Engineer: The target is a predicted DNA-binding protein from Pseudomonadota containing an XRE-type HTH domain.

Target sequence: MEVQTFDDVFDALANTPAEAASMKARADLLGALVAHVKSWGVTQEVAAVRLGVTRPRINDLLRGKLGKFSLDALVDMATAAGLKLEIRIAEAA

Starting binder: MRKFRIKVKFLKKDFELVKEILKNYNLAGFYDAKVIVGEDFTEFVFIGEYTEEEMEEIKEKLSDFIVEELREKAYGEDYKEGDGLEVILEED

The predicted pose of the binder on its target:
């Protein structure tokens, strides 16, 4: 019986630290974007028009399908949604 | 808000497949994880702080996502939770 523990869920799933960092960044941005889109209180079709994407694309976003979205795609969508992205970088302790 | 654990328990032979499936789902609301490797089963355990209602919804959606992926990638349309996959919600 082997047990491993991780301080972060993405460290448990990723194969490399770079993959974990990519997943964390995309997950954070996807989550913020989903919350913003839901705040509009509109249908998926209206959200799709606002973001300039297809309705199936919005459905994937709202269902949390992280694997369907590159960081670039999420940045594009966030910009289309009127969000301003600010990136903060700090050294790991 | 309460601290909950979601346990994703599955057949050990499916470890790499389930790991890949979970990589493709947004788990940003969870902050601690354990991987427990047994003889026949493996578990991913994720911890989050949500209302009970939110956690029940998250559990259902996560289960549906994993089942849909397992049907598509390995087991076919008749596969369901209980056929080797369990998603369990516990108050921590």
């Amino acid at each position: 019986m082997e047990v491993q523990t991780f301080d972060d869920v993405f460290d448990a799933l990723a194969n490399t630290p770079a993959e974990a960092a990519s997943m964390k960044a995309r997950a954070d941005l996807l989550g913020a974007l989903v919350a913003h889109v839901k705040s509009w209180g509109v249908t998926q079709e209206v959200a799709a028009v606002r973001l300039g994407v297809t309705r199936p694309r919005i459905n994937d976003l709202l269902r949390g399908k992280l694997g369907k979205f590159s960081l670039d795609a999420l940045v594009d969508m966030a910009t289309a949604a009127g969000l301003k992205l600010e990136i903060r970088i700090a050294e790991a302790a | 808000m309460r601290k909950f654990r979601i346990k994703v328990k599955f057949l050990k032979k499916d470890f790499e497949l389930v790991k890949e499936i979970l990589k493709n789902y947004n788990l940003a609301g969870f902050y601690d994880a354990k991987v427990i490797v047994g003889e026949d089963f493996t578990e991913f355990v994720f911890i989050g702080e949500y209302t009970e209602e939110e956690m029940e919804e998250i559990k259902e959606k996560l289960s549906d996502f994993i089942v849909e992926e397992l049907r598509e990638k390995a087991y076919g349309e008749d596969y369901k939770e209980g056929d080797g996959l369990e998603v369990i919600l516990e108050e921590d």

Analyst: All structures and binding outcomes here are computed, not measured.

Engineer: The first trial makes binder mutations K23R and L27D. In helix 1, K23 touches target L13 and M23 and forms a salt bridge with E19; loop residue L27 meets target V9. What happens?

Analyst: This is a far poorer predicted binder, with no reliable pose. Putting a charge against hydrophobic V9 may be costly, though arginine could contribute. The starting design remains the template.

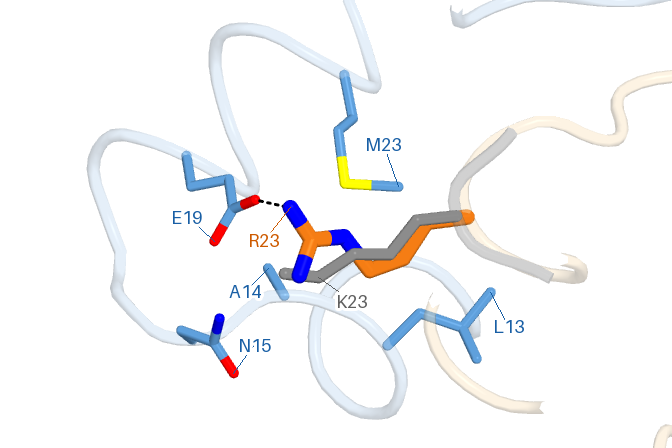
K23R near target L13, E19 and M23, with the old side chain gray, the new orange and target residues blue. Dashes in these pictures mark polar contacts in a single prediction; the text follows the consensus of the predictions, so the two can differ.

Engineer: What about Y25F and N26S in the loop? Y25 grazes target R63, G64 and L66; N26 contacts target A27, L30 and G64.

Analyst: This is expected to be a much stronger binder and becomes the template. S26 keeps the backbone hydrogen bond to G64, while binder F30, E57 and K61 gain contacts with target V9, K38 and L62, respectively. Smaller side chains may let the binder settle closer, but neither mutation is isolated.

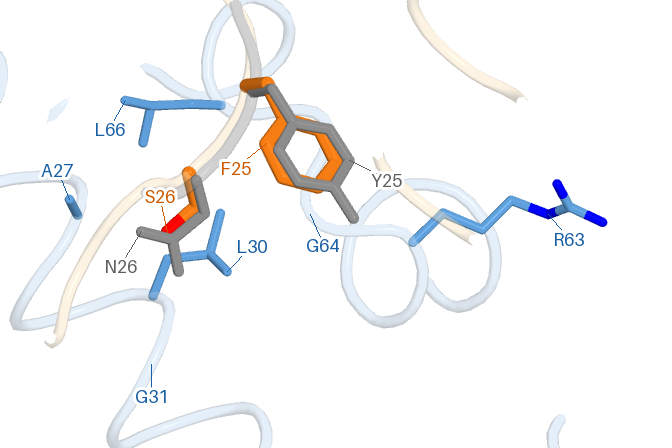
N26S and Y25F beside target A27, L30 and G64.

Engineer: Next come K19V in helix 1 and F30Y in the loop, where the old residues rest on target L13 and V9, respectively.

Analyst: They give a far poorer predicted binder. Y30 still meets V9, but V19 hardly reaches L13, suggesting that lysine's long chain supplies useful packing.

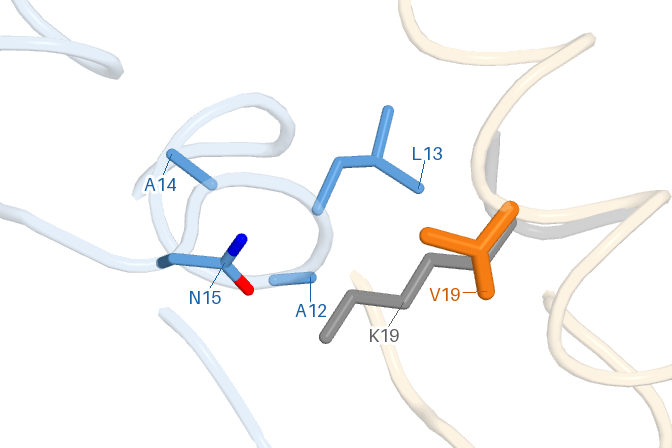
K19V near target L13 and N15.

Engineer: And Y31K with K61M? Y31, in strand 2, skims target D7 through V9. K61, in helix 2, contacts target L62 and R63 and lies near K38.

Analyst: The result is a better predicted binder and the new template. K31 makes only glancing contact, M61 lies against R63, and binder D64 gains a salt bridge to that arginine. Methionine plausibly preserves packing while removing repulsion from K38.

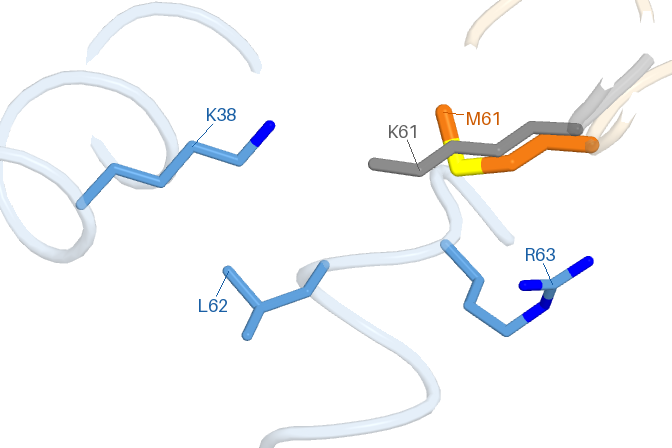
K61M beside target K38, L62 and R63.

Engineer: How do F25I and F65Y fare? F25 now rests on target G64, and F65, in helix 2, on target K65.

Analyst: Expect a much weaker binder. Both replacements make only faint contact, and binder E57, D64 and E68 lose their salt bridges. The phenylalanines may help position the loop and helix.

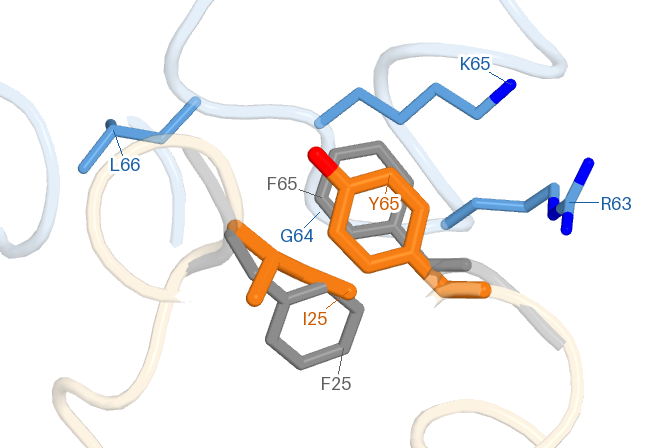
F25I and F65Y near target G64 and K65.

Engineer: Now A33V and E60K. In strand 2, A33 pairs with the backbone of target F6 and touches V9; E60, in helix 2, brushes target R63.

Analyst: That is a poorer predicted binder. V33 keeps the backbone bond but packs against F6 instead of V9, and K60 has no lasting contact. The binder's D64 salt bridge disappears, perhaps disturbed by the nearby charge reversal.

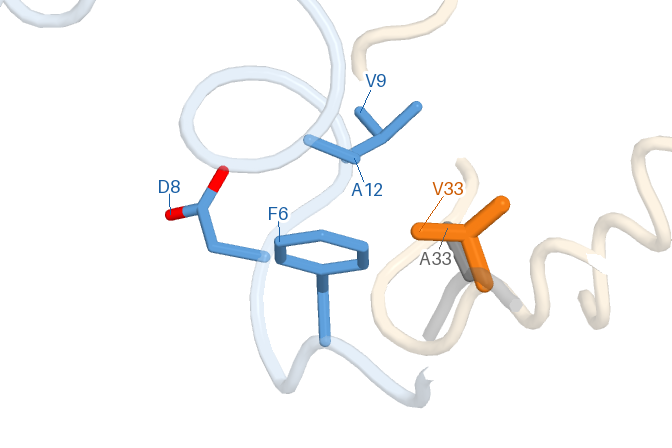
A33V beside target F6 and V9.

Engineer: What of L22E in helix 1, with F25V? The original residues contact target L13 and G64, respectively.

Analyst: The variant is expected to be a far weaker binder, and its placement is uncertain. Burying glutamate against leucine is a likely penalty, as is losing the aromatic ring.

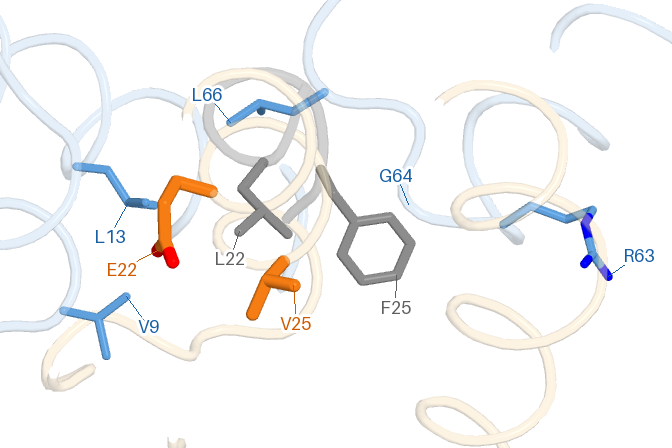
F25V and L22E, overlaid on the template's pose, near target L13 and G64.

Engineer: Suppose L22M changes that same L13 contact, while E57A replaces the helix 2 glutamate paired with target K38?

Analyst: A much poorer predicted binder results. M22 still touches L13, but A57 cannot form the salt bridge, and binder F25 loses its packing against target G64. The missing charge pair may matter, although methionine could also fit less well.

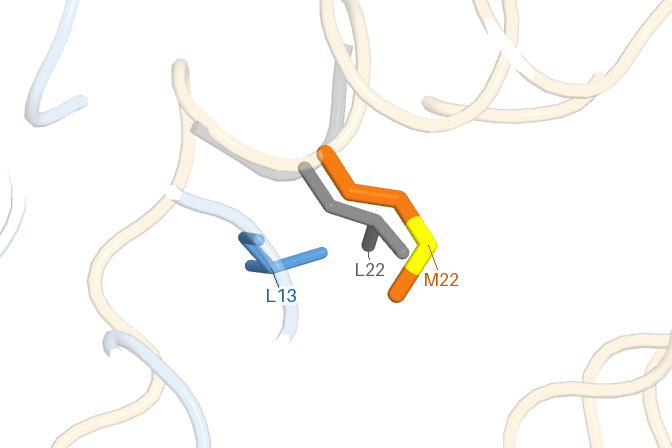
L22M beside target L13.

Engineer: Another trial combines N24T and E57S. N24, ending helix 1, bonds to the backbone of target L66 and G67; E57 pairs with target K38.

Analyst: This is a far poorer predicted binder, without a dependable pose. Serine lacks the charge, and branched threonine may distort the helix end.

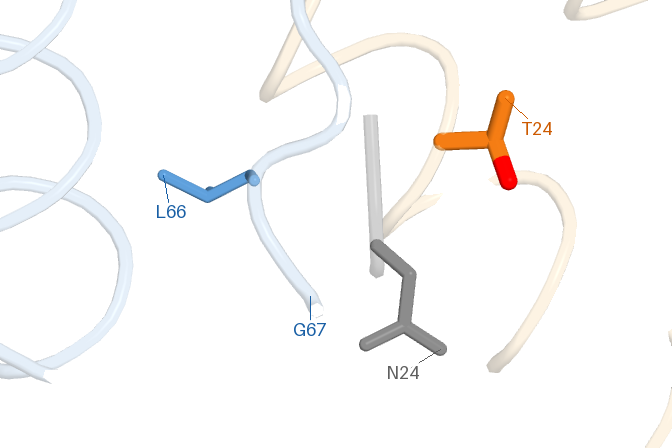
N24T, overlaid on the template's pose, near target L66 and G67.

Engineer: And A28L with V37I? Loop residue A28 touches target A27, while V37, in strand 2, pairs with the backbone of target E2.

Analyst: Together they are expected to make a much weaker binder. Both contacts survive, and L28 also reaches target D28. Crowding is possible, but the contacts don't explain the drop.

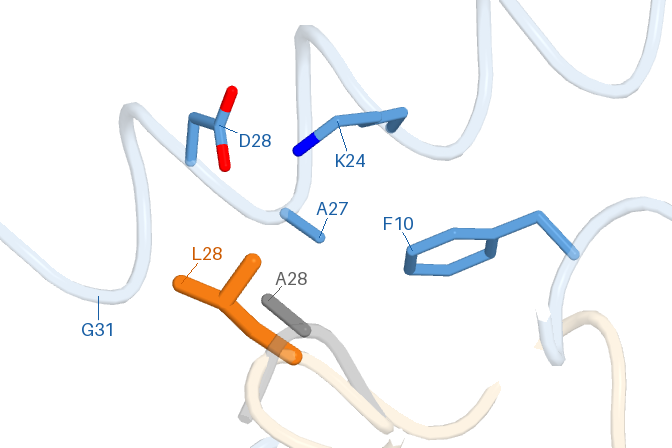
A28L near target A27 and D28.

Engineer: What about K19R and M61W? K19 touches target L13 and hydrogen-bonds to N15; M61 leans on target R63.

Analyst: They yield a far poorer predicted binder. R19 adds a hydrogen bond to L13's backbone, and W61 also reaches target L62. The extra bulk may cost more than those contacts return.

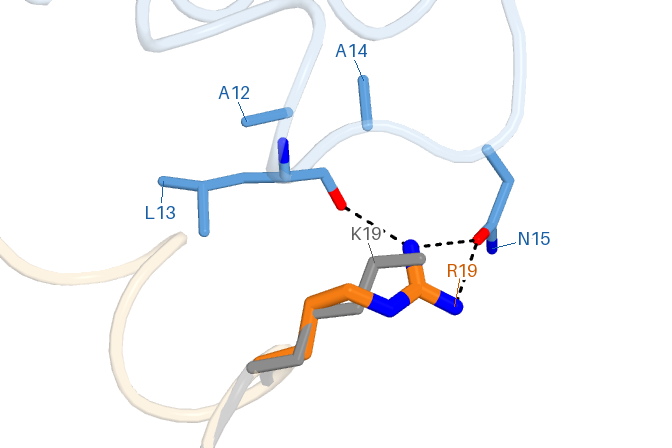
K19R beside target L13 and N15.

Engineer: Next are F44L and E68H. F44, in strand 3, sits against target L13; E68, in helix 2, forms a salt bridge with target K65.

Analyst: A much weaker binder is expected. L44 scarcely reaches L13, H68 loses the bridge, and binder K19 loses its bond to target N15. Looser packing and lost charge pairing could both contribute.

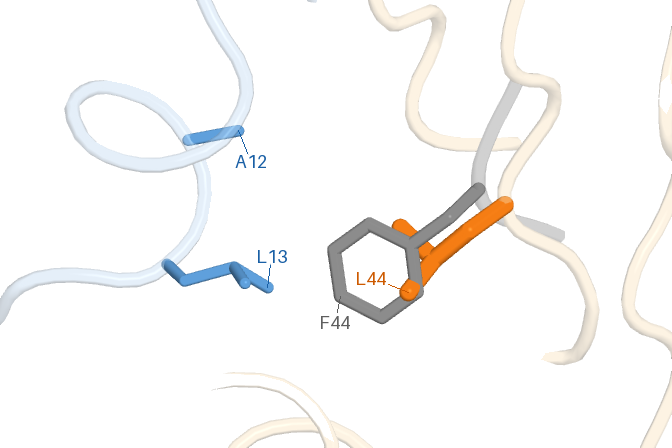
F44L near target A12 and L13.

Engineer: How about F44Y and M61F, at the contacts with target L13 and R63, respectively?

Analyst: That pair makes a far poorer predicted binder. Both contacts persist, and Y44 adds packing and a hydrogen bond to target A12's backbone. The contacts offer no clear explanation.

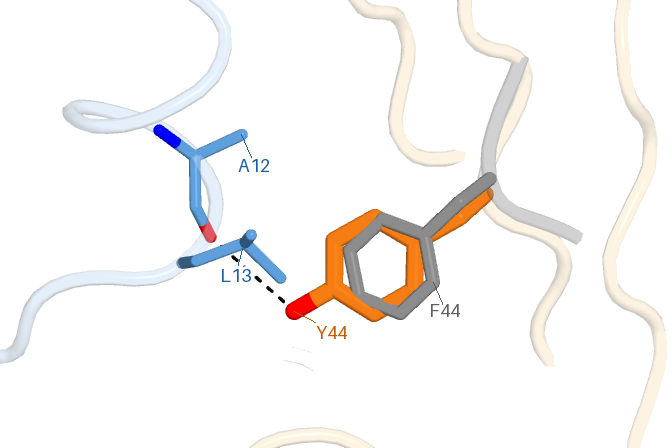
F44Y beside target A12 and L13.

Engineer: Then K19P and L27Y? K19 contacts target L13 and N15, and L27 touches target V9.

Analyst: This is expected to be a far weaker binder, with no trustworthy pose. Proline may disrupt helix 1, and tyrosine may be too large for leucine's space.

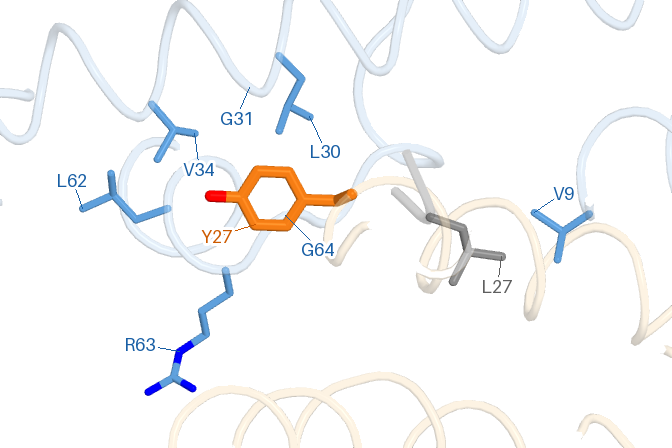
L27Y near target V9, L30 and V34.

Engineer: What happens with E57K and M61E? E57 pairs with target K38, while M61 packs against target R63.

Analyst: The variant is a poorer predicted binder. E61 forms a salt bridge with R63, but K57 puts a positive charge beside K38, and binder F25 loses its target packing. Those costs plausibly outweigh the new bridge.

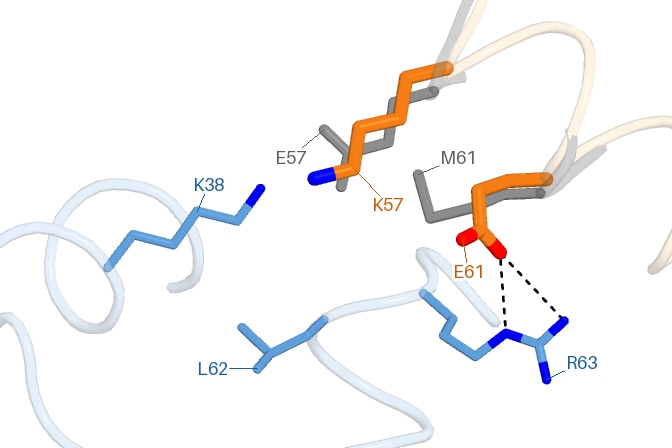
M61E and E57K near target K38 and R63.

Engineer: And T42D with Y50M? Both sit in strand 3, where neither old residue consistently touches the target.

Analyst: This is a better predicted binder and becomes the template. Neither replacement makes steady contact, though binder K34 gains packing against target V3. The benefit is presumably indirect, and its source is unclear.

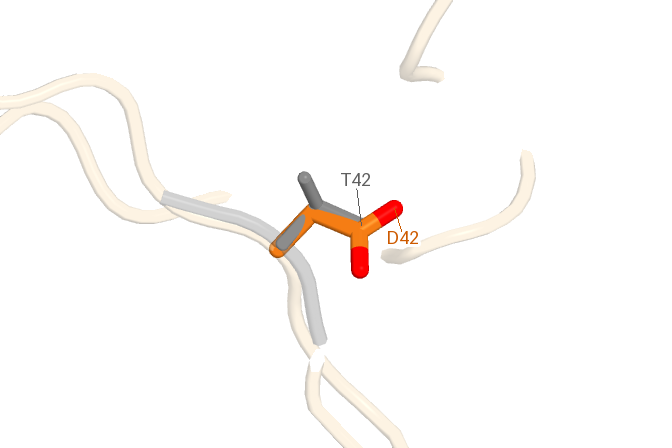
T42D, with no target residue close enough to draw.

Engineer: What about A28N and D32K? A28 touches target A27, and D32, in strand 2, lies near the similarly charged target D7.

Analyst: It is expected to be about as strong a binder, so the template stays. N28 still meets A27, and K32 removes the repulsion. However, binder F30 loses its packing on target V9, and binder K31 its backbone bonds to target D8 and V9, perhaps cancelling any gain.

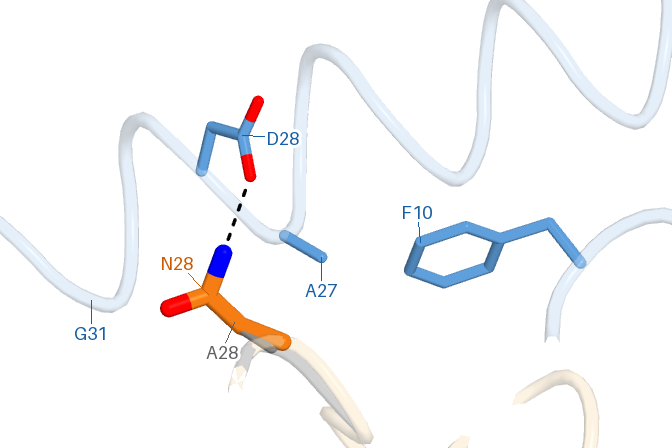
A28N near target A27 and D28.

Engineer: Which design comes out best overall?

Analyst: The one carrying Y25F, N26S, Y31K, T42D, Y50M and K61M, a far better predicted binder than the start.

Final binder: MRKFRIKVKFLKKDFELVKEILKNFSLAGFKDAKVIVGEDFDEFVFIGEMTEEEMEEIKEMLSDFIVEELREKAYGEDYKEGDGLEVILEED

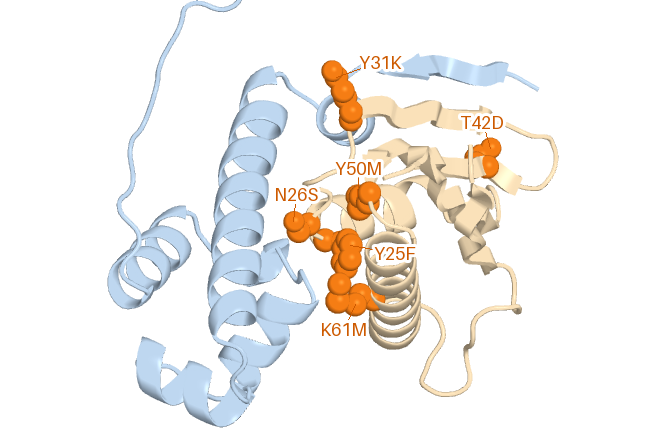
The final complex, with the target pale blue, the binder pale orange and side chains changed from the start as orange spheres.

Engineer: What does this target want from a binder?

Analyst: The predictions favor backbone pairing from binder K31, A33, V35 and V37 to the target's N-terminal segment, and from binder N24 and S26 to target G64, L66 and G67. They favor hydrophobic cover on target L13 and V9, supplied by binder L22, F30, F44, F46 and the long chains of K19 and K23. In the binder's loop, phenylalanine at 25 with a small serine at 26 fits well.

Along binder helix 2, they favor acidic E57, D64 and E68 facing target K38, R63 and K65, with uncharged M61 and aromatic F65 packing alongside. Because mutations come in pairs, individual blame is uncertain, but the predictions argue against acids at binder positions 22 and 27, branched replacements for F25, aromatics at 61, replacing K19 or F44, and giving up the negative charge at 57.